Designing a nanobody against cold shock-like protein CspA

The target, CspA: MTTGVVKWFNLQKGYGFIQRSDKPNNDVFVHISALQEAGIHILNEGDKVSFDLSESKGKISATNLKLLNN

The starting nanobody, numbered sequentially along its chain: QVQLVESGGGLVQTGDSLRLSCAASGRTFSIEWMGWFRQAPGKERELVAAINSDGDYAYYADFAKGRFTISRDNAKNMLYLRMSSLKPEDTAVYYCAASEDFEGYDDDEDYDYWGQGTQVTVSS

Computed backbone of the complex, before any changes:
């Protein structure tokens, strides 16, 4: 589990990127399906999140998302 | 089909700037990512930078941050790479590439279309 700040997310495109707290120069990809699985309706730039890193086909993406308030 | 043609490569000195261009043609409406990759002799091809279809998000390799800028002109179907503060280790063949995959921003295996490459040589 890692934490980060949403850098960019586009609902029409169905994906976005999260700036990782542990590797601030390496944004991690997030697909809208991860939001849907977490019951999250939208991500806004600056939102704080926790997530797991999932690897599929050699690609790393954010899963198990949780919005973090405060 | 999508065709990609690079231009702008050449021989430059350490510290110089250079802009690469890539002209895209064909059925470009399905492209989500366009990117620049490079391959130095004896090394694997590696991502330099990628930009999404609207141009509102760009992803850069660590070595490119602060020195290289990817941009696109969708009206002209052009992709650009502005390289500044060039170093001898930037010497490589630079390839323009395009992917239809939303997750296909950083892995060369996810890119469906490729140009033939343009040589950039940076002398000391």
């Amino acid at each position: 589990m890692t934490t980060g700040v949403v850098k960019w997310f586009n609902l029409q495109k169905g994906y976005g990127f999260i700036q990782r707290s542990d590797k601030p120069n390496n944004d991690v990809f997030v697909h809208i399906s991860a939001l849907q699985e977490a019951g999250i309706h939208i991500l806004n730039e600056g939102d704080k999140v926790s997530f797991d890193l999932s690897e599929s086909k050699g690609k790393i993406s954010a899963t198990n998302l949780k919005l973090l308030n405060n | 089909q999508v065709q990609l043609v690079e231009s702008g490569g050449g021989l430059v000195q350490t510290g110089d700037s250079l802009r690469l261009s890539c002209a895209a043609s064909g059925r470009t409406f399905s492209i989500e990512w366009m990117g620049w990759f490079r391959q130095a002799p004896g090394k694997e091809r590696e991502l330099v930078a990628a930009i999404n279809s609207d141009g509102d998000y760009a992803y850069y390799a660590d070595f490119a941050k602060g020195r290289f800028t990817i941009s696109r002109d969708n009206a002209k179907n052009m992709l650009y790479l502005r390289m500044s503060s060039l170093k001898p280790e930037d010497t490589a063949v630079y390839y323009c590439a395009a992917s239809e995959d939303f997750e296909g921003y950083d892995d060369d295996e996810d890119y469906d279309y490729w140009g033939q490459g343009t040589q950039v040589t940076v002398s000391s």

All structures and effects on binding are computed estimates, and none has been tested by experiment.

Trial 1. The starting design was the first reference. Binder Tyr59 (CDR2), which grazed target Phe17 and Asp27, became Trp, and Asp110 (CDR3), salt-bridged to target Lys59, became Tyr. The variant showed reduced predicted binding. Trp59 only brushed Asp27, while Tyr110 lay against Lys59. The larger ring found no new surface, and either mutation could have caused the decline.

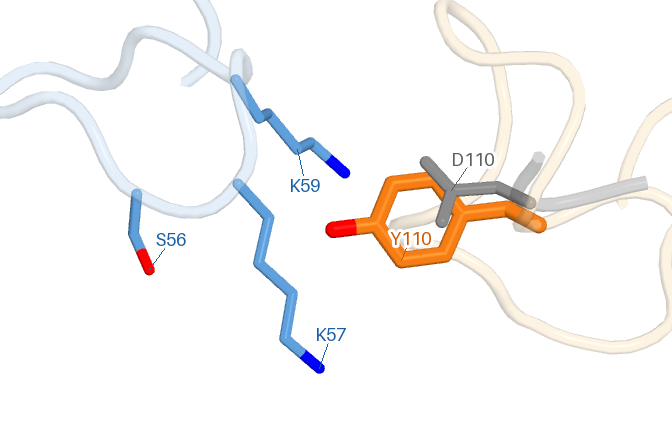
Asp110 to Tyr near target Ser56, Lys57 and Lys59, with the old side chain gray, the new one orange and target residues blue. Here and below, any dashes link polar atoms that lie close in one sampled model; the text goes by what most predictions agree on, which may be fewer bonds.

Trial 2. The mutations were Asp56 to Ser in CDR2 and Tyr105 to Phe in CDR3. Asp56 had rested on target Trp8, and Tyr105 on target Phe17 and Phe29. Carrying both, the binder was expected to attach less firmly. It could not be placed reliably, so any cost of the shorter side chain or the missing hydroxyl could not be traced.

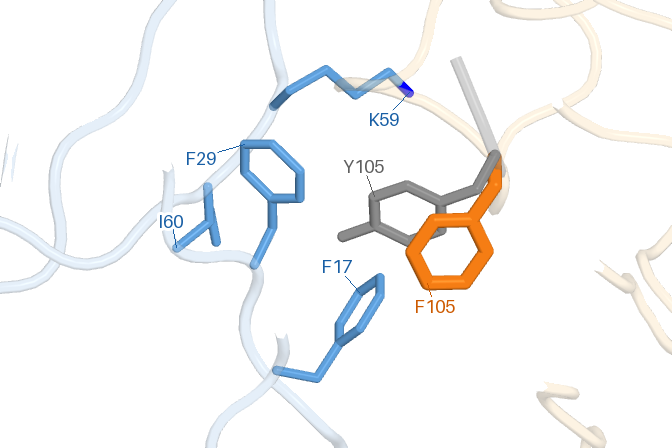
Tyr105 to Phe beside target Phe17, Phe29, Lys59 and Ile60.

Trial 3. Binder Phe102 (CDR3), which lay against target Tyr15, became Ile, and Asp110, the partner of target Lys59, again became Tyr. So edited, the binder was predicted to bind far more strongly, and it became the reference. Ile102 touched both Tyr15 and Phe29 of the target, Tyr110 packed against Lys59, and binder Asp56 gained a hydrogen bond to target Trp8. A branched hydrophobic side chain may fit well between those rings, and tyrosine can cover a lysine's hydrocarbon stem, though neither mutation was tested alone.

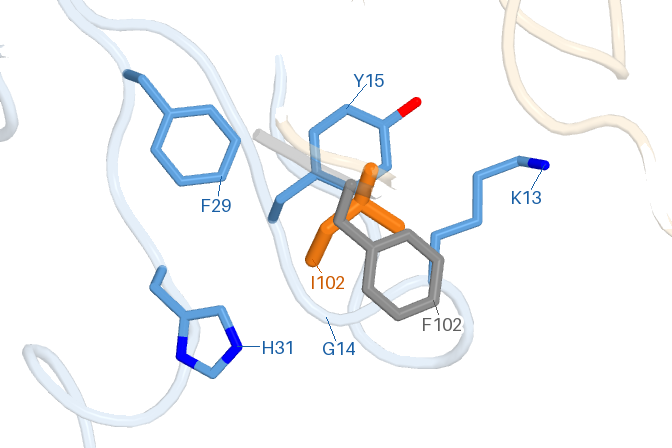
Phe102 to Ile near target Tyr15, Phe29 and His31.

Trial 4. Binder Ile102, against target Tyr15 and Phe29, returned to Phe. Its neighbor Glu103, which touched Phe29 and hydrogen-bonded through its backbone to target Lys59, became Tyr. Predicted affinity decreased sharply. Phe102 kept both ring contacts and Tyr103 lay on Phe29 and Lys59, but the backbone bond vanished and the binder shifted. Despite new polar contacts elsewhere, binder Trp33, Asp56 and Tyr57 lost interactions with target Tyr15, Trp8 and Phe17, respectively. The adjacent bulky rings may have pushed the binder out of register.

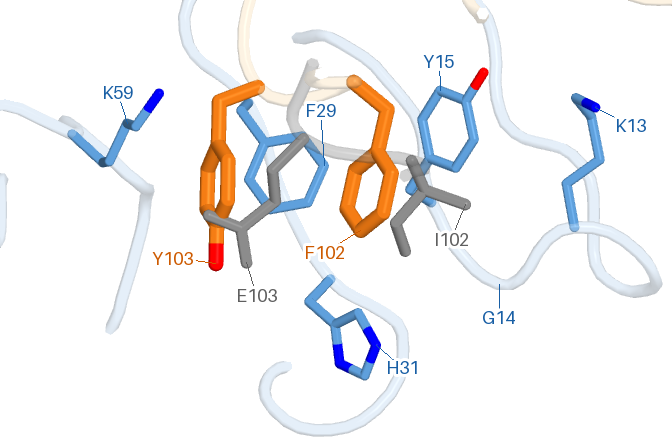
Ile102 to Phe and Glu103 to Tyr near target Tyr15, Phe29, His31 and Lys59.

Trial 5. Binder Asp56, now packed against and hydrogen-bonded to target Trp8, became Thr, and Tyr105, on target Phe17 and Phe29, became Phe. The binder bearing these mutations underperformed the reference in the prediction. Both residues kept their packing, but Thr56 made no hydrogen bond. Since trial 2 also included Tyr105 to Phe, the hydroxyl may matter, although the contacts showed no role for it.

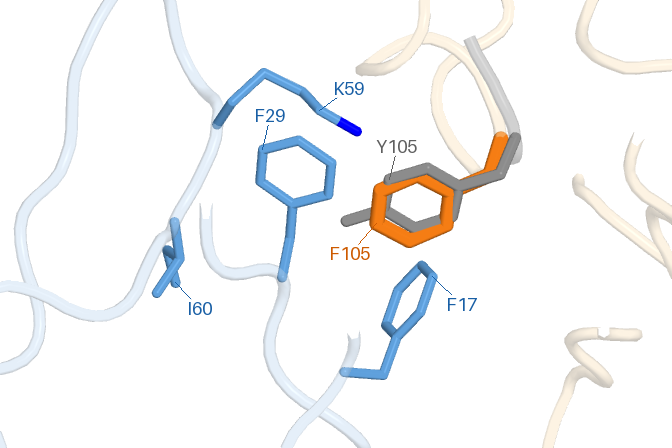
Tyr105 to Phe with target Phe17, Phe29, Lys59 and Ile60.

Trial 6. In CDR3, Tyr105 to Lys replaced the ring on target Phe17 and Phe29, and Asp106 to Gly removed a salt-bridge partner of target Lys59. Together they yielded a much looser predicted binder, with no dependable pose. Plausibly, losing aromatic packing while making the loop more positive near a target lysine was too costly.

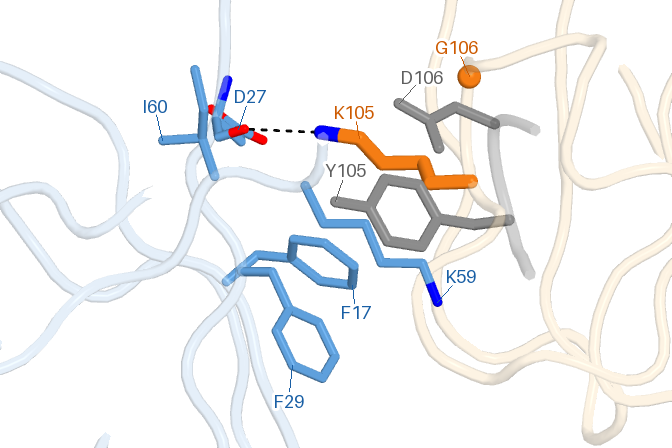
Tyr105 to Lys and Asp106 to Gly near target Phe17, Phe29 and Lys59.

Trial 7. In CDR2, Ser53, hydrogen-bonded to target Lys13, became Lys. Tyr57, which packed against target Lys7, Trp8 and Phe17 and hydrogen-bonded to Asp27, became Asn. The variant showed greatly reduced predicted binding, and its position on the target was uncertain. Lys53 might repel Lys13, and asparagine is probably too small to cover the surface that tyrosine did.

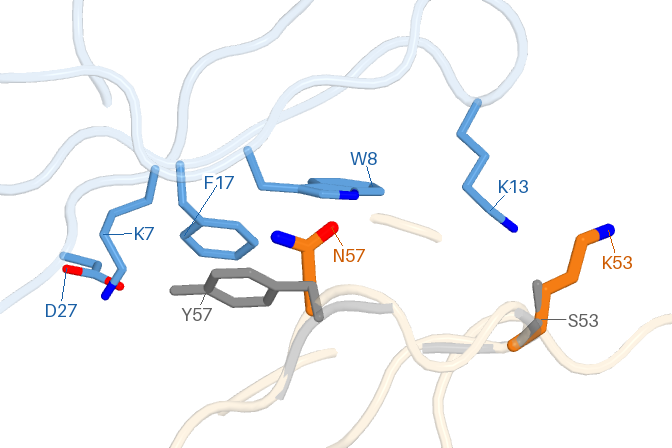
Tyr57 to Asn and Ser53 to Lys, laid onto the earlier design's pose, with target Lys7, Trp8, Lys13, Phe17 and Asp27.

Trial 8. Binder Ser53, bonded to target Lys13, became His, and Tyr110, resting on target Lys59, became Ser. With these mutations, the binder was expected to attach much less firmly. His53 hardly reached Lys13, and Ser110 hydrogen-bonded to Lys59. That lysine's salt bridge moved from binder Asp106 to Asp101, and binder Tyr59 left target Phe17. The new polar contacts apparently did not make up for the lost packing and the Ser53 bond.

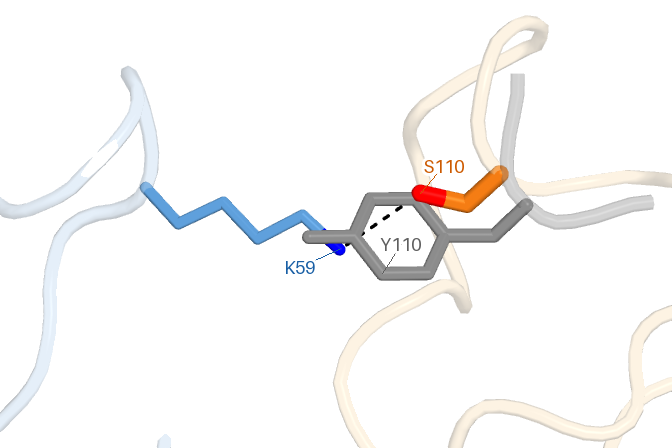
Tyr110 to Ser beside target Lys59.

Trial 9. The mutations were Ile102 to Glu and Tyr110 to Asp, at binder positions that had packed against target Tyr15 and Phe29, and against target Lys59, respectively. The edited binder was predicted to bind less strongly. Glu102 kept Tyr15 and hydrogen-bonded to target His31 but lost Phe29, while binder Asp110 and Asp107 formed salt bridges with Lys59. The Asp56 bond to target Trp8 and the Tyr59 contact with target Phe17 disappeared. Exposed salt bridges compete with water and may be worth less here than nonpolar packing.

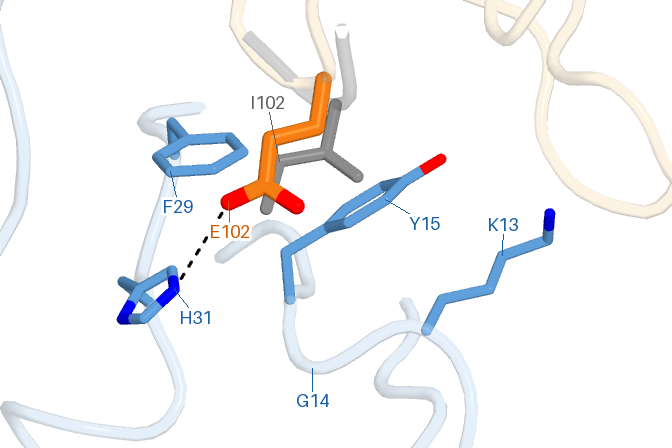
Ile102 to Glu near target Tyr15, Phe29 and His31.

Trial 10. Binder Glu32 (CDR1), which formed a salt bridge with target Lys13 and both hydrogen-bonded to and packed against Tyr15, became Gln. Ile102, on target Tyr15 and Phe29, became Phe. Computed affinity fell steeply. Gln32 held no lasting contact, whereas Phe102 kept both rings and added target His31. Glutamine has nearly the shape of glutamate, which suggests that the charge anchored position 32, though Phe102 may share the blame.

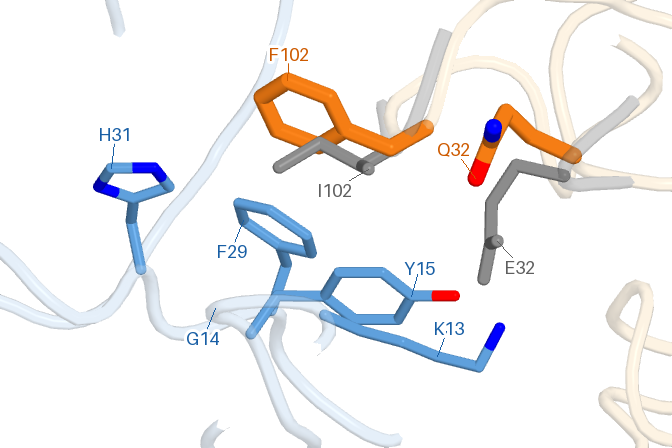
Ile102 to Phe and Glu32 to Gln near target Lys13, Tyr15, Phe29 and His31.

Trial 11. Binder Asp56, packed against and hydrogen-bonded to target Trp8, became Met, and Gly104 (CDR3), which had no stable contact, became Ala. This binder was predicted to outperform the reference and replaced it, so both mutations were carried forward. Met56 lay on Trp8 without the hydrogen bond, Ala104 grazed target Lys59, and binder Asp54 lost its salt bridge with target Lys13. Methionine's flexible, nonpolar chain may suit the indole ring, and alanine may stiffen the loop, but their contributions were not separated.

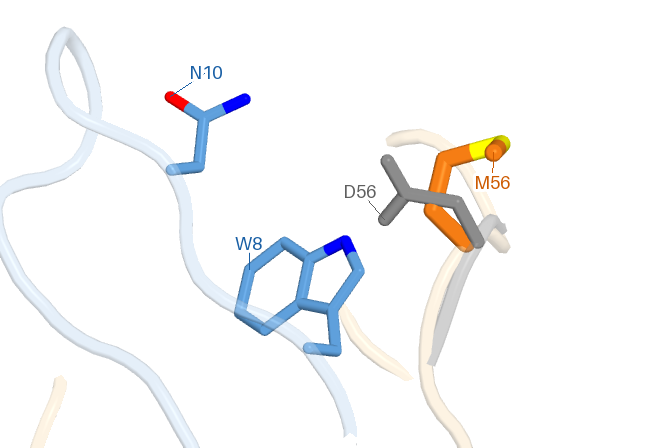
Asp56 to Met beside target Trp8 and Asn10.

Trial 12. Glu32 to Leu replaced the binder's partner for target Lys13 and Tyr15, and Asp107 to Glu lengthened a CDR3 residue lying against target Lys59. The pair yielded a far looser predicted binder that could not be positioned with confidence. Leucine offers neither a charge nor a side-chain hydrogen bond, so it seems a likelier cause than the conservative mutation at 107.

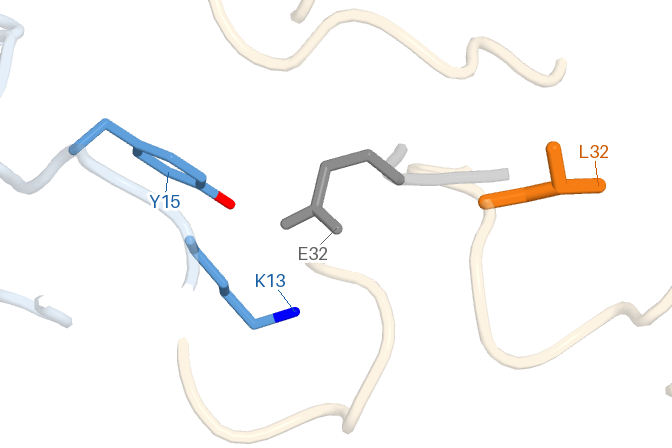
Glu32 to Leu, laid onto the earlier design's pose, with target Lys13 and Tyr15.

Trial 13. Binder Tyr57, on target Lys7, Trp8 and Phe17 and bonded to Asp27, became Phe, and Tyr110, on target Lys59, became Val. The variant showed much weaker predicted binding. Phe57 preserved the packing but lacked the hydroxyl for Asp27, which also lost contact with binder Tyr59. Val110 appeared too short to stay on Lys59. Either loss could have mattered.

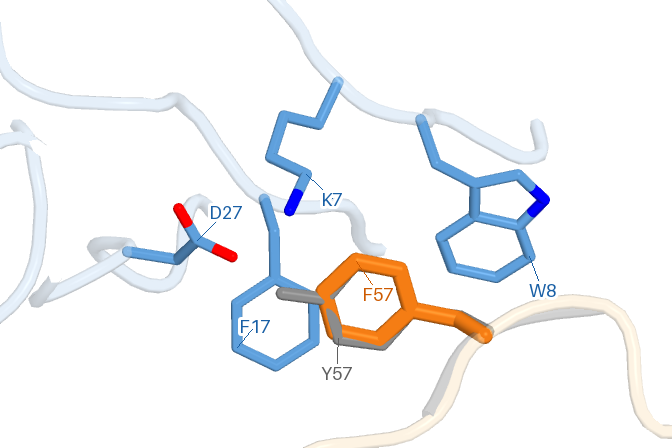
Tyr57 to Phe with target Lys7, Trp8, Phe17 and Asp27.

Trial 14. Tyr57 to Phe, at the binder residue bonded to target Asp27, was now paired with Ile102 to Phe, at the residue touching target Tyr15 and Phe29. Carrying these, the binder was expected to attach far less firmly. Phe57 again kept its packing and lost the hydrogen bond, and Phe102 added target His31 to its contacts. The shared loss with trial 13 points to the hydroxyl, but every return to Phe102 had also accompanied a large decline.

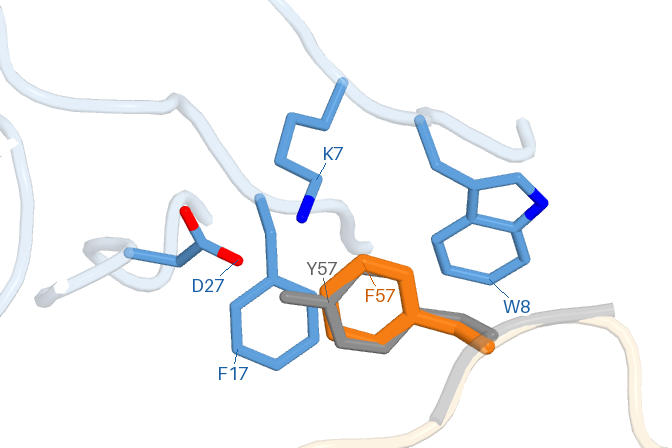
Tyr57 to Phe among target Lys7, Trp8, Phe17 and Asp27.

Trial 15. Binder Ala104, which just brushed target Lys59, became Met, and Tyr110, packed against the same lysine, became Val. So mutated, the binder was predicted to bind much less strongly. Met104 settled against Lys59, but Val110 had no persistent contact. Binder Tyr59 lost target Phe17 and Asp27, and Tyr105 lost target Phe29. A local gain seems to have been outweighed by poorer packing across the interface.

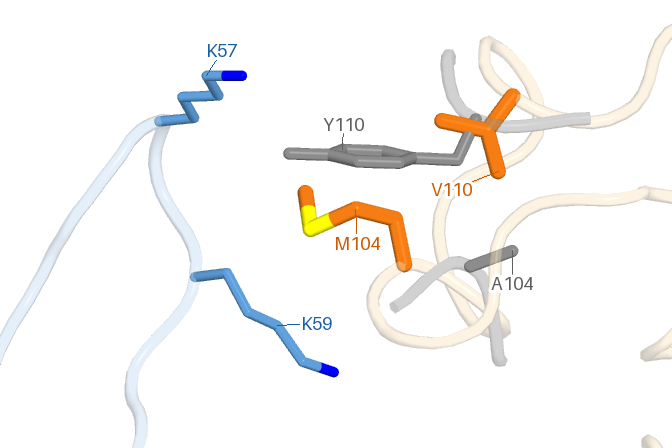
Ala104 to Met and Tyr110 to Val near target Lys57 and Lys59.

Trial 16. Binder Tyr57, which spanned target Lys7, Trp8, Phe17 and Asp27, became Ile, and Tyr110, on target Lys59, became Lys. Predicted affinity decreased greatly, and no trustworthy pose emerged. Isoleucine lacks both the flat ring and the hydroxyl, and Lys110 could have brought like charges together at Lys59.

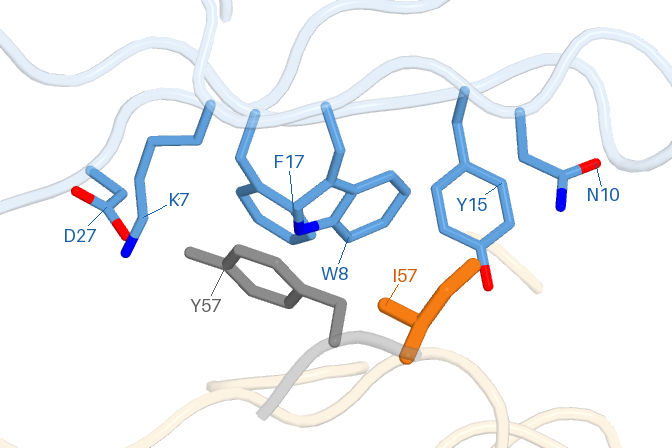
Tyr57 to Ile near target Lys7, Trp8, Phe17 and Asp27.

Trial 17. The mutations were Glu32 to Gln, at the binder's contact with target Lys13 and Tyr15, and Tyr57 to Lys, at its contact with target Lys7, Trp8, Phe17 and Asp27. In the prediction, this binder fell far short of the reference, and its placement was unresolved. It had probably lost anchors in both CDR1 and CDR2, and Lys57 might also repel target Lys7.

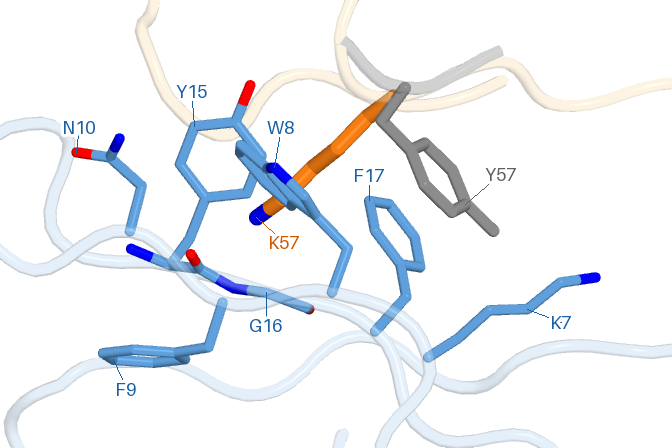
Tyr57 to Lys, laid onto the earlier design's pose, near target Lys7, Trp8 and Phe17.

Trial 18. Binder Tyr57, on target Lys7, Trp8, Phe17 and Asp27, became Met, and Tyr110, on target Lys59, became Asn. These mutations yielded a much looser predicted binder. Met57 retained Lys7 and Phe17 but lost Trp8 and Asp27, and Asn110 scarcely met Lys59. Binder Asp54 gained contact with target Lys13, but Tyr59 lost its packing and framework Lys65 lost its hydrogen bond to the backbone of target Asn25. Hydrophobicity alone seemed unable to replace tyrosine at 57.

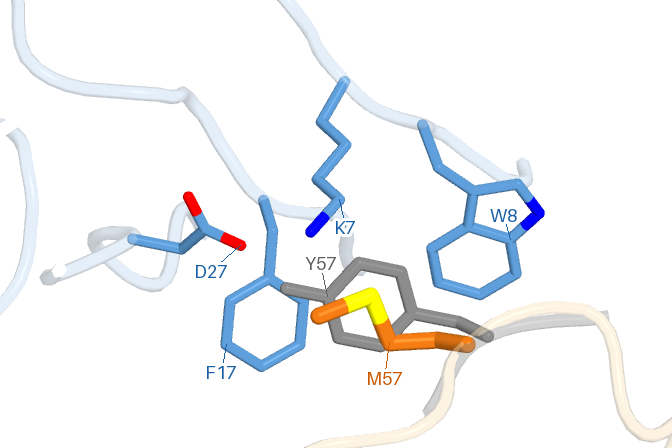
Tyr57 to Met with target Lys7, Trp8, Phe17 and Asp27.

Trial 19. Binder Trp33 (CDR1), which lay on target Tyr15 and Phe17, became Glu, and Asp106, salt-bridged to target Lys59, became Trp. The variant showed greatly reduced predicted binding and had no reliable pose. Placing a charge against aromatic rings, while replacing a lysine's acidic partner with a bulky ring, probably mismatched both sites.

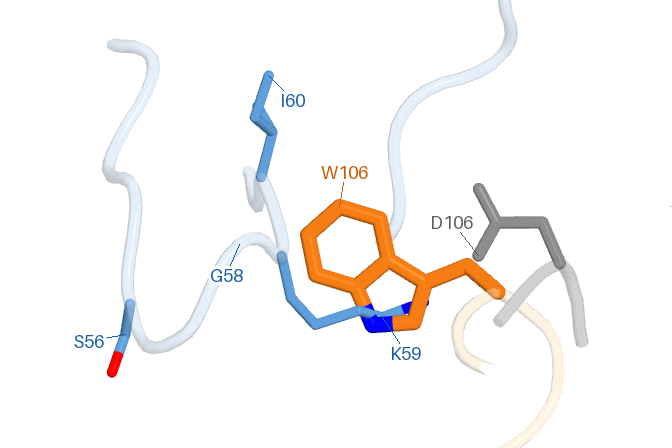
Asp106 to Trp, laid onto the earlier design's pose, near target Gly58, Lys59 and Ile60.

The best design came from trial 11 and carried Asp56 to Met, Phe102 to Ile, Gly104 to Ala and Asp110 to Tyr. It was predicted to bind far better than the starting nanobody, with moderate confidence in the modeled interface.

Its sequence: QVQLVESGGGLVQTGDSLRLSCAASGRTFSIEWMGWFRQAPGKERELVAAINSDGMYAYYADFAKGRFTISRDNAKNMLYLRMSSLKPEDTAVYYCAASEDIEAYDDDEYYDYWGQGTQVTVSS

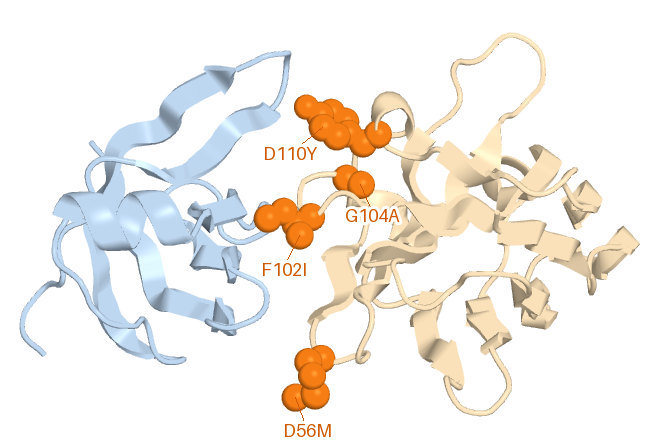
The final complex, with the target pale blue, the binder pale orange and the side chains that differ from the start as orange spheres.

The predictions favored a binder that covered the target's aromatic strand residues, Trp8, Tyr15, Phe17 and Phe29, with rings and nonpolar side chains. Binder Trp33, Tyr57 and Tyr105 supplied the rings, with Tyr59 alongside, Met56 on target Trp8, and a branched Ile102 against target Tyr15 and Phe29. Around this patch, they favored specific polar partners: the acidic Glu32 and small Ser53 for target Lys13, the Tyr57 hydroxyl for target Asp27, and the acidic Asp106 for target Lys59. That lysine also appeared to suit packing by Tyr110, with a small Ala104 nearby.

The predictions argued against neutralizing binder Glu32, replacing Tyr57 or Tyr105 even with Phe, restoring Phe102, shrinking Tyr110, and placing charges on the aromatic patch or lysines near the target's own. Because every trial combined two mutations, these preferences are inferences, best supported where a pattern recurred with different partners.